The target was a 2OG-Fe dioxygenase family protein from Pseudonocardiaceae: MAFDFPVPAGEELHLYRKRLDTDGYLVVSDDELGLPGARLREHLLSTYFTPDVLRCYPGDIPADRERARDVVEYAWDGETPVLTEHSEIAIEDRGGRPGRREYARTPVAHDPLFASWIRAALGLIPEGRRQLRGTFGVNLFRTFTNVVTRPHADGEEFVFVYVVDRAGAGAETSLFRPGAPGTAVHTQRLEPGQLIVFEDARFLHTASPLIAPDGGRARRDALVCTVDHPQTYGLG

The starting design was a 79-residue minibinder: SEEERRALRVLLRFRKALEEDAEKVERGEMSGKEDDSAVVIEEDLGDDPEDKRLLAFAWQNFTDEDLNRKVEQVRKELQ

Structure prediction before any mutation:
């Protein structure tokens, strides 16, 4: 028992870190992290979830998904990560095909609101689990109807899913614990402003279909971000 | 209601398909590695319009807590 009485906002962050460390996952809202959630989400929609930034990519699944990417370098300077743009954005194709995929780049490290969200997300990582330096991969996804993500792990240390906007039903996020048969340990439809973070090594994750109730077109705009694992690339 | 029960059975079927896939990944019978976080891999779990309508019905009429509880009740009844 860490506390028997109300905790200030900074102490709530400490409790979030403990929950993530203990449970392996955590769901919080942007407002609970002290971010200006509604303004942040409006800013993200107007600036990034637009035709000028997002692209469809042939061979992407589903083919009509729109996306953009950035890779931000972080370096912890005390309790505040310093953010810079990483020089490389391409991703190796680990789905059994050799090669690298290149996506449209959208630099985000110099946008104060976006950077505040990145720092808040990084701040959820328990102090004992942090790398002094690393990369924070940022994927912006606009996803449409009838999409299912099969259970997978991305080979990252931590994965963050933050919903910016949605129209439609479904898109349940589920976490499965390896070694435990059957039912997911967590299943939830994330609403705008909600963030789930989880340890990729402890869970397989999936998403259920996104469906338009009236036969129109459903949509979900999300940030899906990863803390890179330097050891996977042979970096110390 | 009968429509509610049909919708919960459809949702259970979809969730069981994902549970089975997770077990295959655990057993090494299916790859669970992706190099791009949240890569959406479309699986055609059926495009039956009635299944889609029933899924939408369930998701529009129940909270996550209610759905999780009700789906488990249906799972137990079918055992």
């Amino acid at each position: 028992m860490a506390f028997d009485f109300p905790v200030p906002a900074g102490e709530e962050l400490h409790l979030y870190r403990k929950r993530l460390d203990t449970d392996g996952y955590l769901v919080v809202s942007d407002d609970e992290l002290g971010l200006p959630g509604a303004r942040l989400r409006e800013h993200l929609l107007s600036t990034y979830f637009t035709p000028d930034v997002l692209r469809c990519y042939p061979g992407d699944i589903p083919a009509d998904r729109e996306r953009a990417r950035d890779v931000v370098e972080y370096a912890w300077d005390g309790e505040t990560p310093v953010l810079t743009e990483h020089s490389e954005i391409a991703i190796e194709d680990r789905g059994g095909r050799p090669g690298r995929r290149e996506y449209a780049r959208t630099p985000v490290a110099h946008d104060p609101l976006f950077a505040s969200w990145i720092r808040a997300a990084l701040g959820l990582i328990p102090e004992g689990r942090r790398q002094l330096r690393g990369t924070f991969g940022v994927n912006l996804f606009r996803t449409f109807t009838n999409v299912v993500t099969r259970p997978h792990a991305d080979g990252e240390e931590f994965v963050f899913v933050y919903v910016v906007d949605r129209a439609g039903a479904g898109a349940e996020t589920s976490l499965f614990r390896p070694g435990a048969p059957g039912t997911a340990v967590h299943t939830q439809r994330l609403e705008p402003g909600q963030l789930i973070v989880f340890e990729d090594a402890r869970f397989l994750h999936t998403a259920s279909p996104l469906i338009a109730p009236d036969g129109g077109r459903a949509r979900r705009d999300a940030l899906v971000c990863t803390v890179d694992h330097p050891q996977t690339y042979g970096l110390g | 209601s009968e429509e509610e029960r049909r919708a919960l059975r459809v949702l259970l079927r979809f969730r069981k398909a994902l549970e089975e896939d997770a077990e295959k990944v655990e057993r090494g019978e299916m790859s669970g590695k992706e190099d791009d976080s949240a890569v959406v891999i479309e699986e055609d779990l059926g495009d039956d319009p009635e299944d889609k309508r029933l899924l939408a019905f369930a998701w529009q009429n129940f909270t996550d807590e209610d759905l999780n509880r009700k789906v488990e009740q249906v799972r137990k009844e079918l055992q």

The site comprised several target strands and their neighboring loops. The binder's first helix lay across target Pro151, Phe176 and Leu204, and the following loop ran beside target His152 and Ala153. Its third and fourth helices met the region around target Glu172, Arg189 and Ile211. Below, residues numbered above 79 belong to the target, and lower numbers to the binder unless marked otherwise. All structures and binding effects described here were predicted, not measured.

## Variant 1: K33F/E34L/W59G

In the binder's loop, Lys33 grazed Ala153, while Glu34 rested on His152 and shared a backbone hydrogen bond with Ala153. Trp59, in the third helix, nestled among Ala169, Gly170, Arg189, Ser208, Pro209 and Ile211 and hydrogen-bonded to Glu172.

Predicted binding was greatly reduced, and no reliable complex emerged. Removing the large indole was the likeliest cause, although the loop substitutions may have contributed.

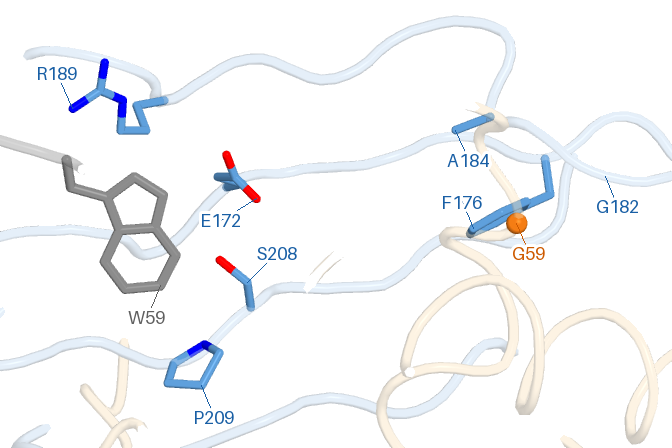
W59G is overlaid on the earlier pose near target Glu172, Arg189 and Pro209, with the old side chain gray, the new residue orange and target residues blue. Throughout, dashed lines are the polar contacts of just the one model drawn; a bond that most other predictions lack is treated as absent in the text.

## Variant 2: E26A/E34A

Glu26, in the first helix, touched Pro178 and hydrogen-bonded to the Gly179 backbone. Glu34 lay against His152 and Ala153.

This variant was predicted to bind more tightly and became the running best. Ala26 and nearby Ala22 both settled against Pro181, while Ala34 kept the His152 contact without the backbone bond. A methyl group may suit the nonpolar proline ring, but neither substitution was tested alone.

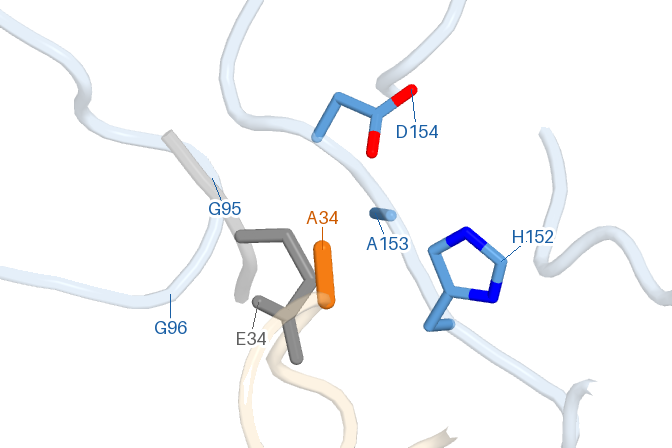
E34A is shown beside target His152, Ala153 and Asp154.

## Variant 3: R15Y/M30V/S37Q

Arg15, in the first helix, formed a salt bridge with Glu172. In the loop, Met30 brushed Arg150, and Ser37 contacted His152 and paired backbones with Arg150.

The result was a predicted loss. Tyr15 hydrogen-bonded to Glu172 and Val30 leaned on Arg150, but Gln37 only skimmed Arg97. The new contacts apparently could not repay the loss of a charge pair and a backbone anchor.

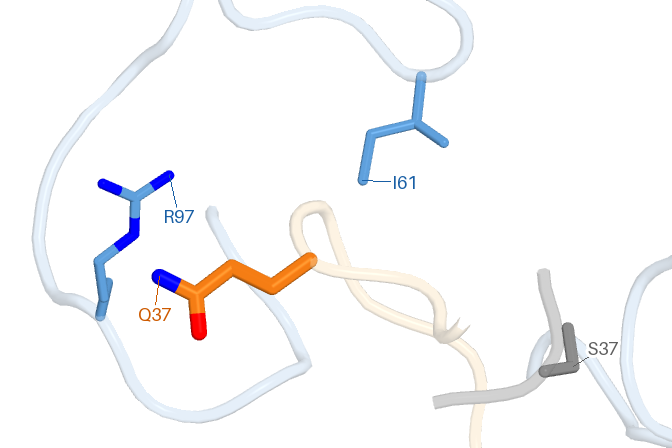
S37Q appears near target Ile61 and Arg97, with the old binder overlaid on the new pose.

## Variant 4: A26E/W59Y

Ala26 sat against Pro181, and Trp59 spanned the patch from Glu172 to Ile211.

The calculation disfavored the pair. Glu26 returned to Pro178 and Gly179, and both it and Ala22 lacked the Pro181 contact. Tyr59 still bonded to Glu172 but no longer reached Ser208 or Ile211. Thinner packing at either site could explain the loss.

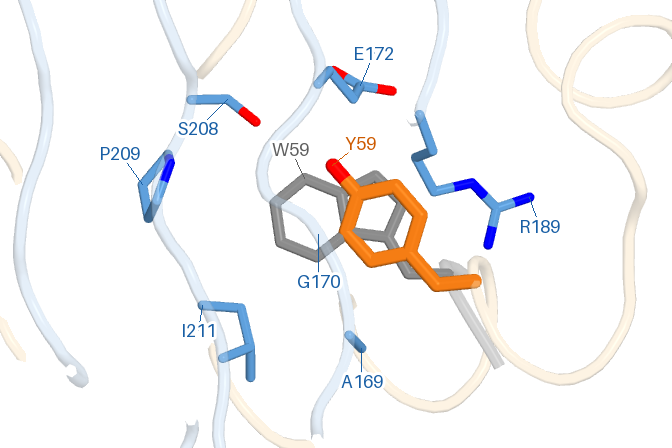
W59Y is shown among target Glu172, Arg189, Ser208 and Ile211.

## Variant 5: A22L/E23I

On the first helix, Ala22 fitted between Pro151, Phe176 and Pro181. Glu23 touched Pro181 and hydrogen-bonded to the Gly182 backbone.

A large predicted loss followed, with no dependable placement of the binder. Leucine was probably too bulky for a space bordered by three rings, though the effect of Ile23 could not be separated.

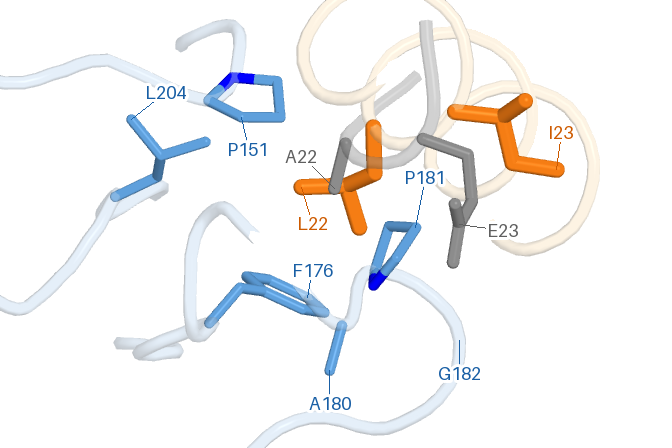
A22L and E23I face target Pro151, Phe176, Pro181 and Gly182.

## Variant 6: S37Q/D64T

Ser37 lay along Arg150 and His152. Asp64, in the fourth helix, touched Gln188 and held Arg189 through both a salt bridge and a hydrogen bond to its backbone.

The variant was predicted to bind far more weakly. Gln37 preserved the serine's contacts this time, whereas Thr64 retained only Gln188. Releasing Arg189 plausibly loosened this end of the interface, where the third helix also lost contacts with Ile211 and Pro213.

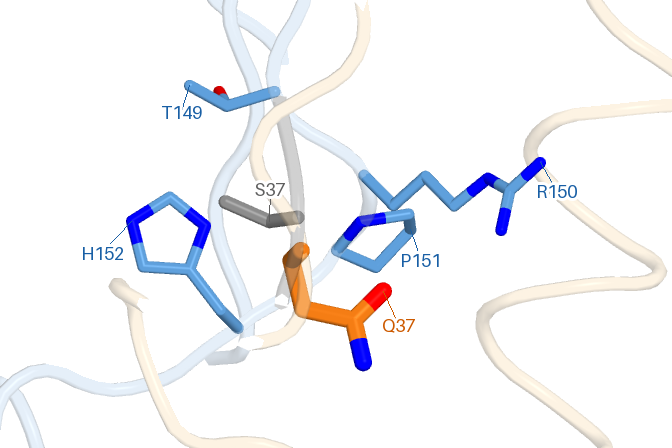
S37Q is shown alongside target Thr149, Arg150 and His152.

## Variant 7: A26G/L45P/F62R

Ala26 touched Pro181, Leu45 in the second helix had no lasting target contact, and the backbone of loop residue Phe62 hydrogen-bonded to Arg189.

These substitutions were predicted to destabilize the complex severely, leaving no trustworthy structure to inspect. Glycine and proline both tend to weaken helices, so damage to the binder's own fold was a reasonable suspicion.

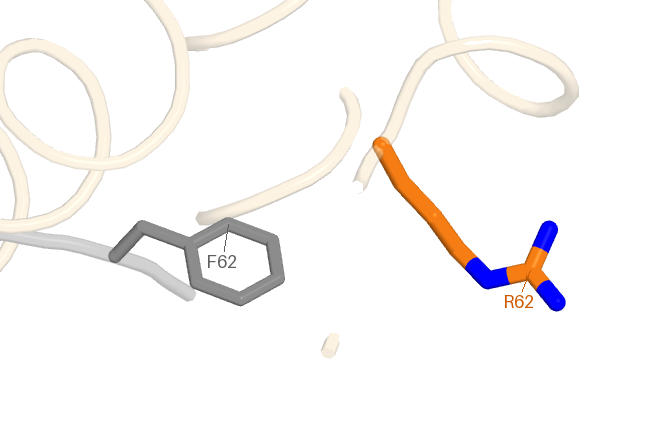
F62R is overlaid on the earlier pose, with no target residue near enough to draw.

## Variant 8: A38F/R75L

Ala38, in the binder's strand, rested on target Ile61. Arg75, in the fourth helix, only grazed Thr183.

Predicted binding was reduced. Phe38 added a contact with Thr149 and Leu75 had no stable partner, while Ala34 slipped off His152 and Ala56 off Pro213. Those losses may have outweighed the added packing, but the responsible substitution was unclear.

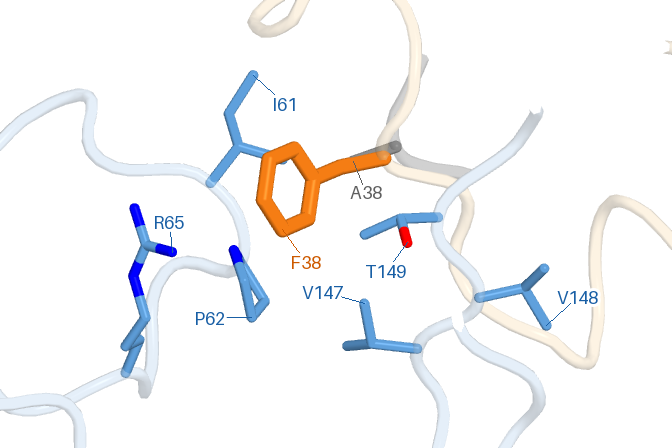
A38F appears beside target Ile61, Val147 and Thr149.

## Variant 9: L45Y/L67Y

Leu45 made no persistent contact, and Leu67, in the fourth helix, lightly touched Glu172 and Arg189.

The double tyrosine variant was predicted to bind more weakly. Tyr45 stayed unengaged. Tyr67 gained a hydrogen bond to Glu172, but Asp64 lost its Gln188 contact and its bond to the Arg189 backbone. The larger ring may have bought one interaction by displacing better ones.

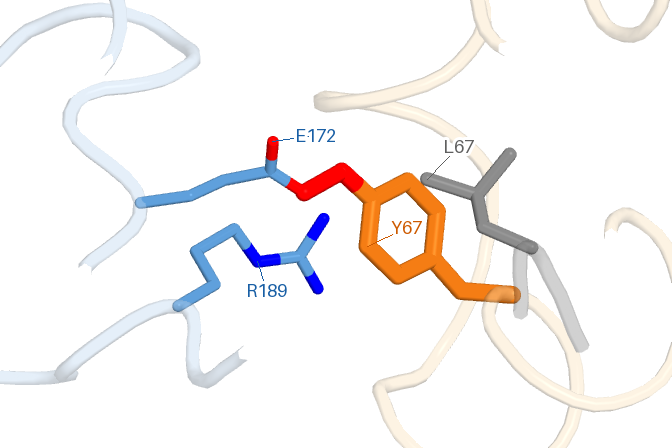
L67Y is shown with target Glu172 and Arg189.

## Variant 10: F14M/E23K/W59F

Phe14, in the first helix, covered Val148, Ser208 and Pro209. Glu23 engaged Pro181 and Gly182, and Trp59 occupied its patch beside Glu172.

Predicted binding was essentially unchanged, so the running best stood. Met14 kept Ser208 and Pro209, and Lys23 lost the Gly182 bond. Phe59 preserved most of the tryptophan's packing without hydrogen-bonding to Glu172, suggesting that nonpolar bulk mattered more here than that bond.

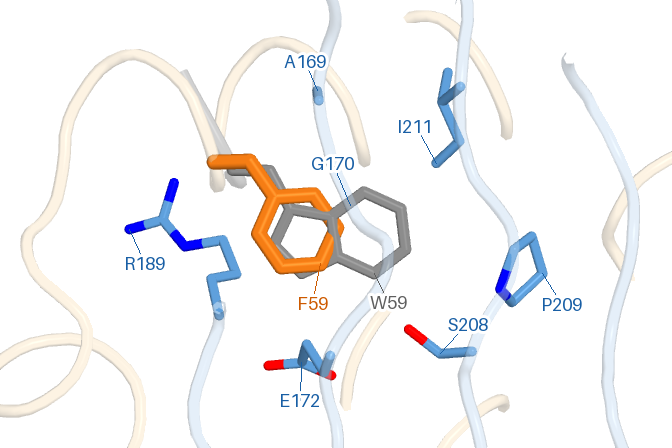
W59F sits among target Ala169, Glu172, Arg189 and Ile211.

## Variant 11: A34H/A38I

Ala34 contacted His152, and Ala38 contacted target Ile61.

The calculation showed no clear preference, and the pair was not kept. His34 recovered the backbone bond to Ala153 but gave up His152, while Ile38 merely brushed target Arg65 and Thr149. This looked like an even exchange of modest contacts.

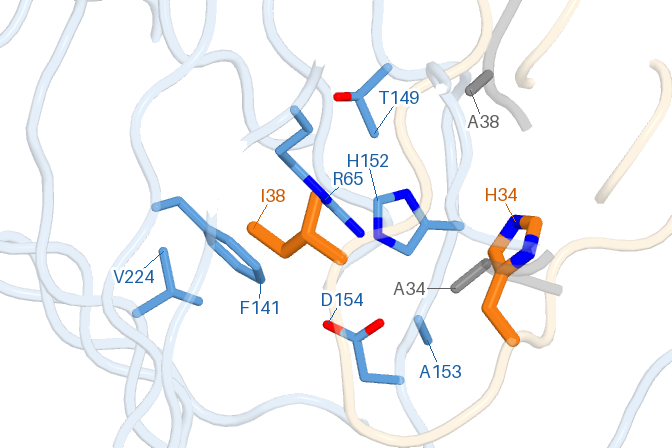
A34H and A38I are shown near target Arg65, Thr149, His152 and Ala153.

## Variant 12: A22G/L55A/L67Y

Ala22 was tucked against Pro151, Phe176 and Pro181. Leu55, in the third helix, met Ile211, and Leu67 skimmed Glu172 and Arg189.

The combination was strongly disfavored and yielded no credible binding mode. Trimming two nonpolar side chains probably removed useful packing, and Tyr67 had already appeared in a predicted loss, so the blame could be shared.

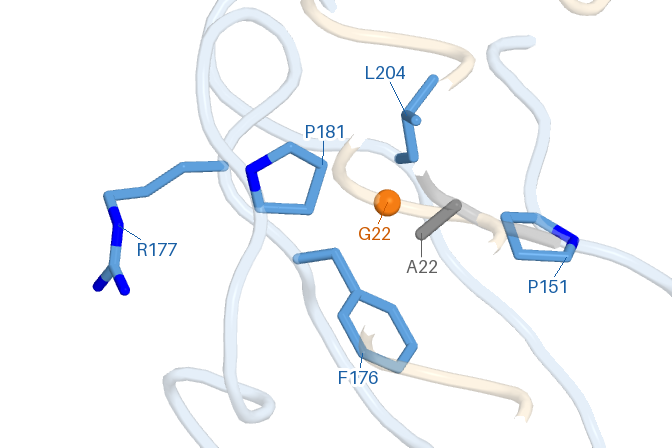
A22G is overlaid on the earlier pose beside target Pro151, Phe176 and Pro181.

## Variant 13: A34N/A38F

The two alanines lay against target His152 and Ile61, respectively.

Predicted binding stayed about level, and the running best was retained. Asn34 kept His152 and added a hydrogen bond to Asp154, while Phe38 found no consistent partner. A gain in the loop may have offset a loss in the strand.

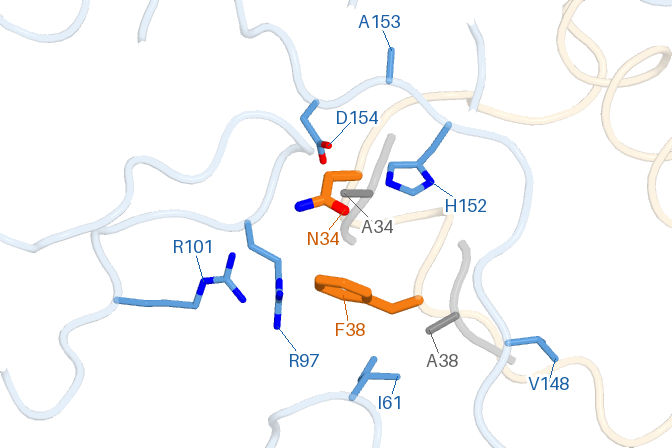
A34N and A38F appear with target Ile61, His152 and Asp154.

## Variant 14: V40P/D64S

Val40, in the strand, made only glancing contact with Asn146. Asp64 engaged Gln188 and both the side chain and backbone of Arg189.

Predicted binding was improved, making this the running best. Pro40 still only grazed Asn146, but Glu43 gained a salt bridge to Arg150 and Leu18 reached Phe176. Ser64 lacked the salt bridge yet, unlike Thr64, kept the bond to the Arg189 backbone. That bond may have mattered more than charge, and proline may have usefully stiffened the strand's end.

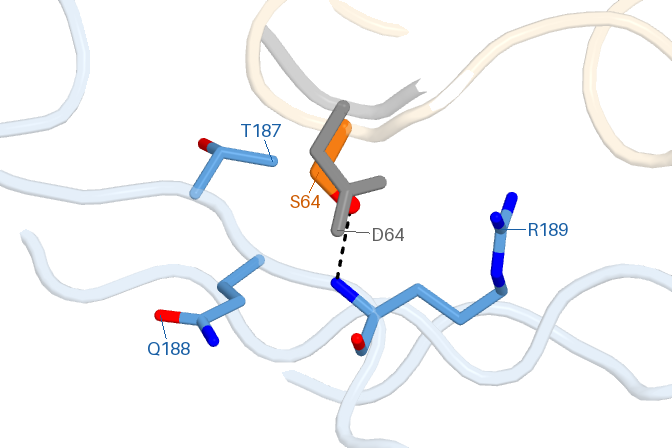
D64S is shown against target Thr187, Gln188 and Arg189.

## Variant 15: V25S/A34T/E43D

Val25, in the first helix, touched Leu204, and Ala34 touched His152. Glu43, in the second helix, paired with Arg150.

The substitutions were predicted to destabilize the complex, and the binder shifted. Ser25 hydrogen-bonded to the Pro151 backbone and Thr34 to Asp154, while Asp43 lost Arg150. The first helix surrendered contacts with Leu204 and Phe176, suggesting that polar bonds were a poor substitute for nonpolar packing.

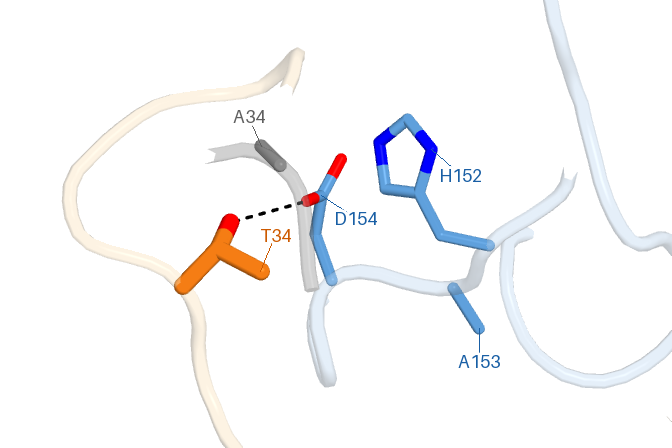
A34T appears near target His152 and Asp154, with the old binder overlaid on the new pose.

## Variant 16: K33D/N68Q

Lys33 lay at the fringe of His152 and Ala153. Asn68, in the fourth helix, hydrogen-bonded to the Thr187 backbone.

This pair brought a predicted loss. Asp33 remained peripheral, and Gln68 no longer made the bond. An extra methylene probably misplaced the amide, although the charge reversal at position 33 could also have mattered.

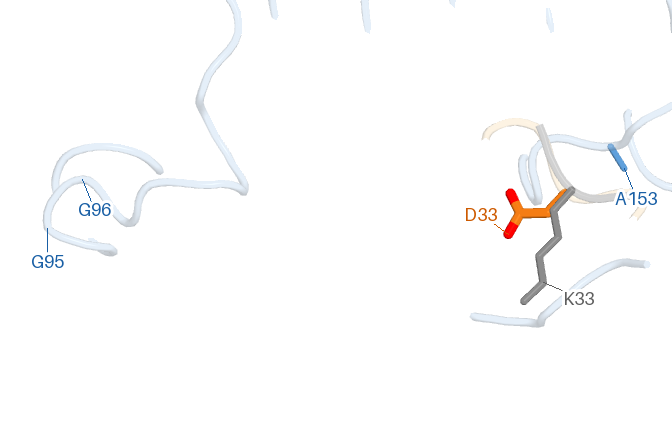
K33D is shown near target Gly95, Gly96 and Ala153.

## Variant 17: S37Y/F62Y

Ser37 contacted Thr149, Arg150 and His152. Its backbone bonded to Arg150, as that of Phe62 did to Arg189.

Predicted binding hardly moved, and neither tyrosine was carried forward. Both backbone bonds survived, though Tyr37 left Thr149. Reliance on main-chain atoms may explain why these particular replacements were tolerated.

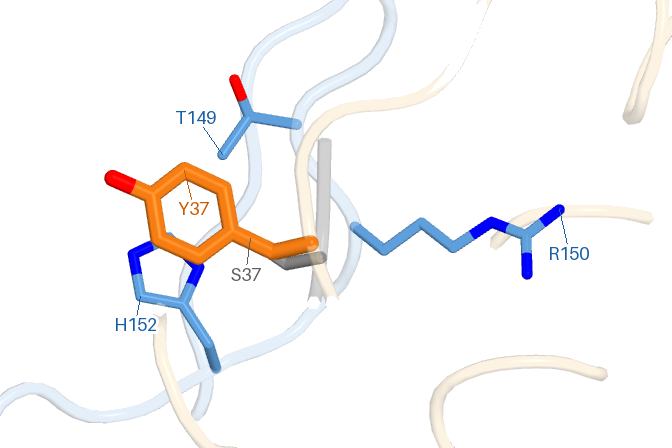
S37Y lies beside target Thr149, Arg150 and His152.

## Variant 18: E43W/D44I/S64D

Glu43 and Asp44, in the second helix, both formed salt bridges with Arg150. Ser64 touched Gln188 and bonded to the Arg189 backbone.

The calculation favored this variant, which became the running best. Ile44 settled on Val148, Asp64 restored the Arg189 salt bridge, and Trp43 made no sustained contact. Arg150 lost its bridges to positions 21, 43 and 44 but gained Met30 and the Asp36 backbone as partners. New nonpolar packing and the restored charge pair were both plausible contributors.

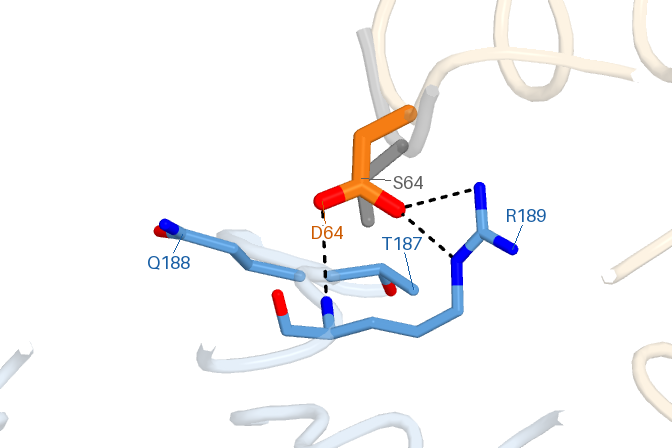
S64D is shown with target Thr187, Gln188 and Arg189.

## The resulting design

Variant 18 was the overall best, differed from the start by E26A/E34A/V40P/E43W/D44I, and was predicted to bind far more tightly than the starting design.

Its sequence was: SEEERRALRVLLRFRKALEEDAEKVARGEMSGKADDSAVPIEWILGDDPEDKRLLAFAWQNFTDEDLNRKVEQVRKELQ

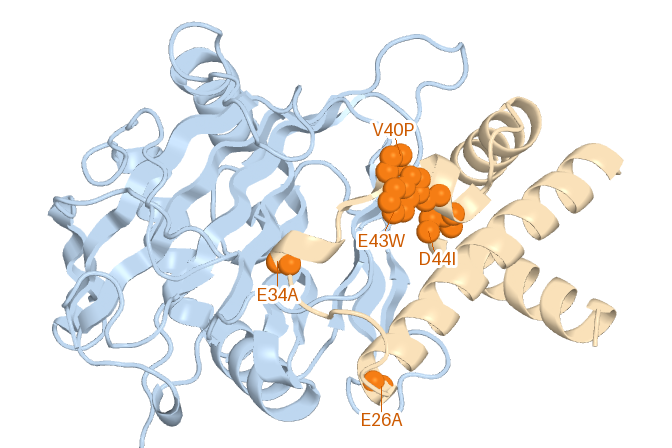
The final complex shows the target in pale blue, the binder in pale orange and side chains differing from the start as orange spheres.

## What the predictions favored

Along the first helix, the predictions favored close nonpolar packing: alanines at positions 22 and 26 against target Pro181, and valine at 25 against Leu204. Position 59 called for a large aromatic group, with tryptophan retained and phenylalanine tolerated in one combination. The best design also covered target Val148 with Phe14, Ile41 and Ile44.

The favored polar contacts often involved the target's backbone. Aspartate or serine at 64 reached that of Arg189, asparagine at 68 reached that of Thr187, and binder residues 37, 39 and 41 paired backbones with target Arg150, Val148 and Asn146. Enlarging the alanines at 34 and 38 brought no predicted gain.

Because substitutions came in groups, the warnings are inferences. The predictions argued against resizing Ala22, stripping the ring from position 59, placing glycine or proline within helices, and adding hydrogen bonds at the expense of existing packing or backbone anchors.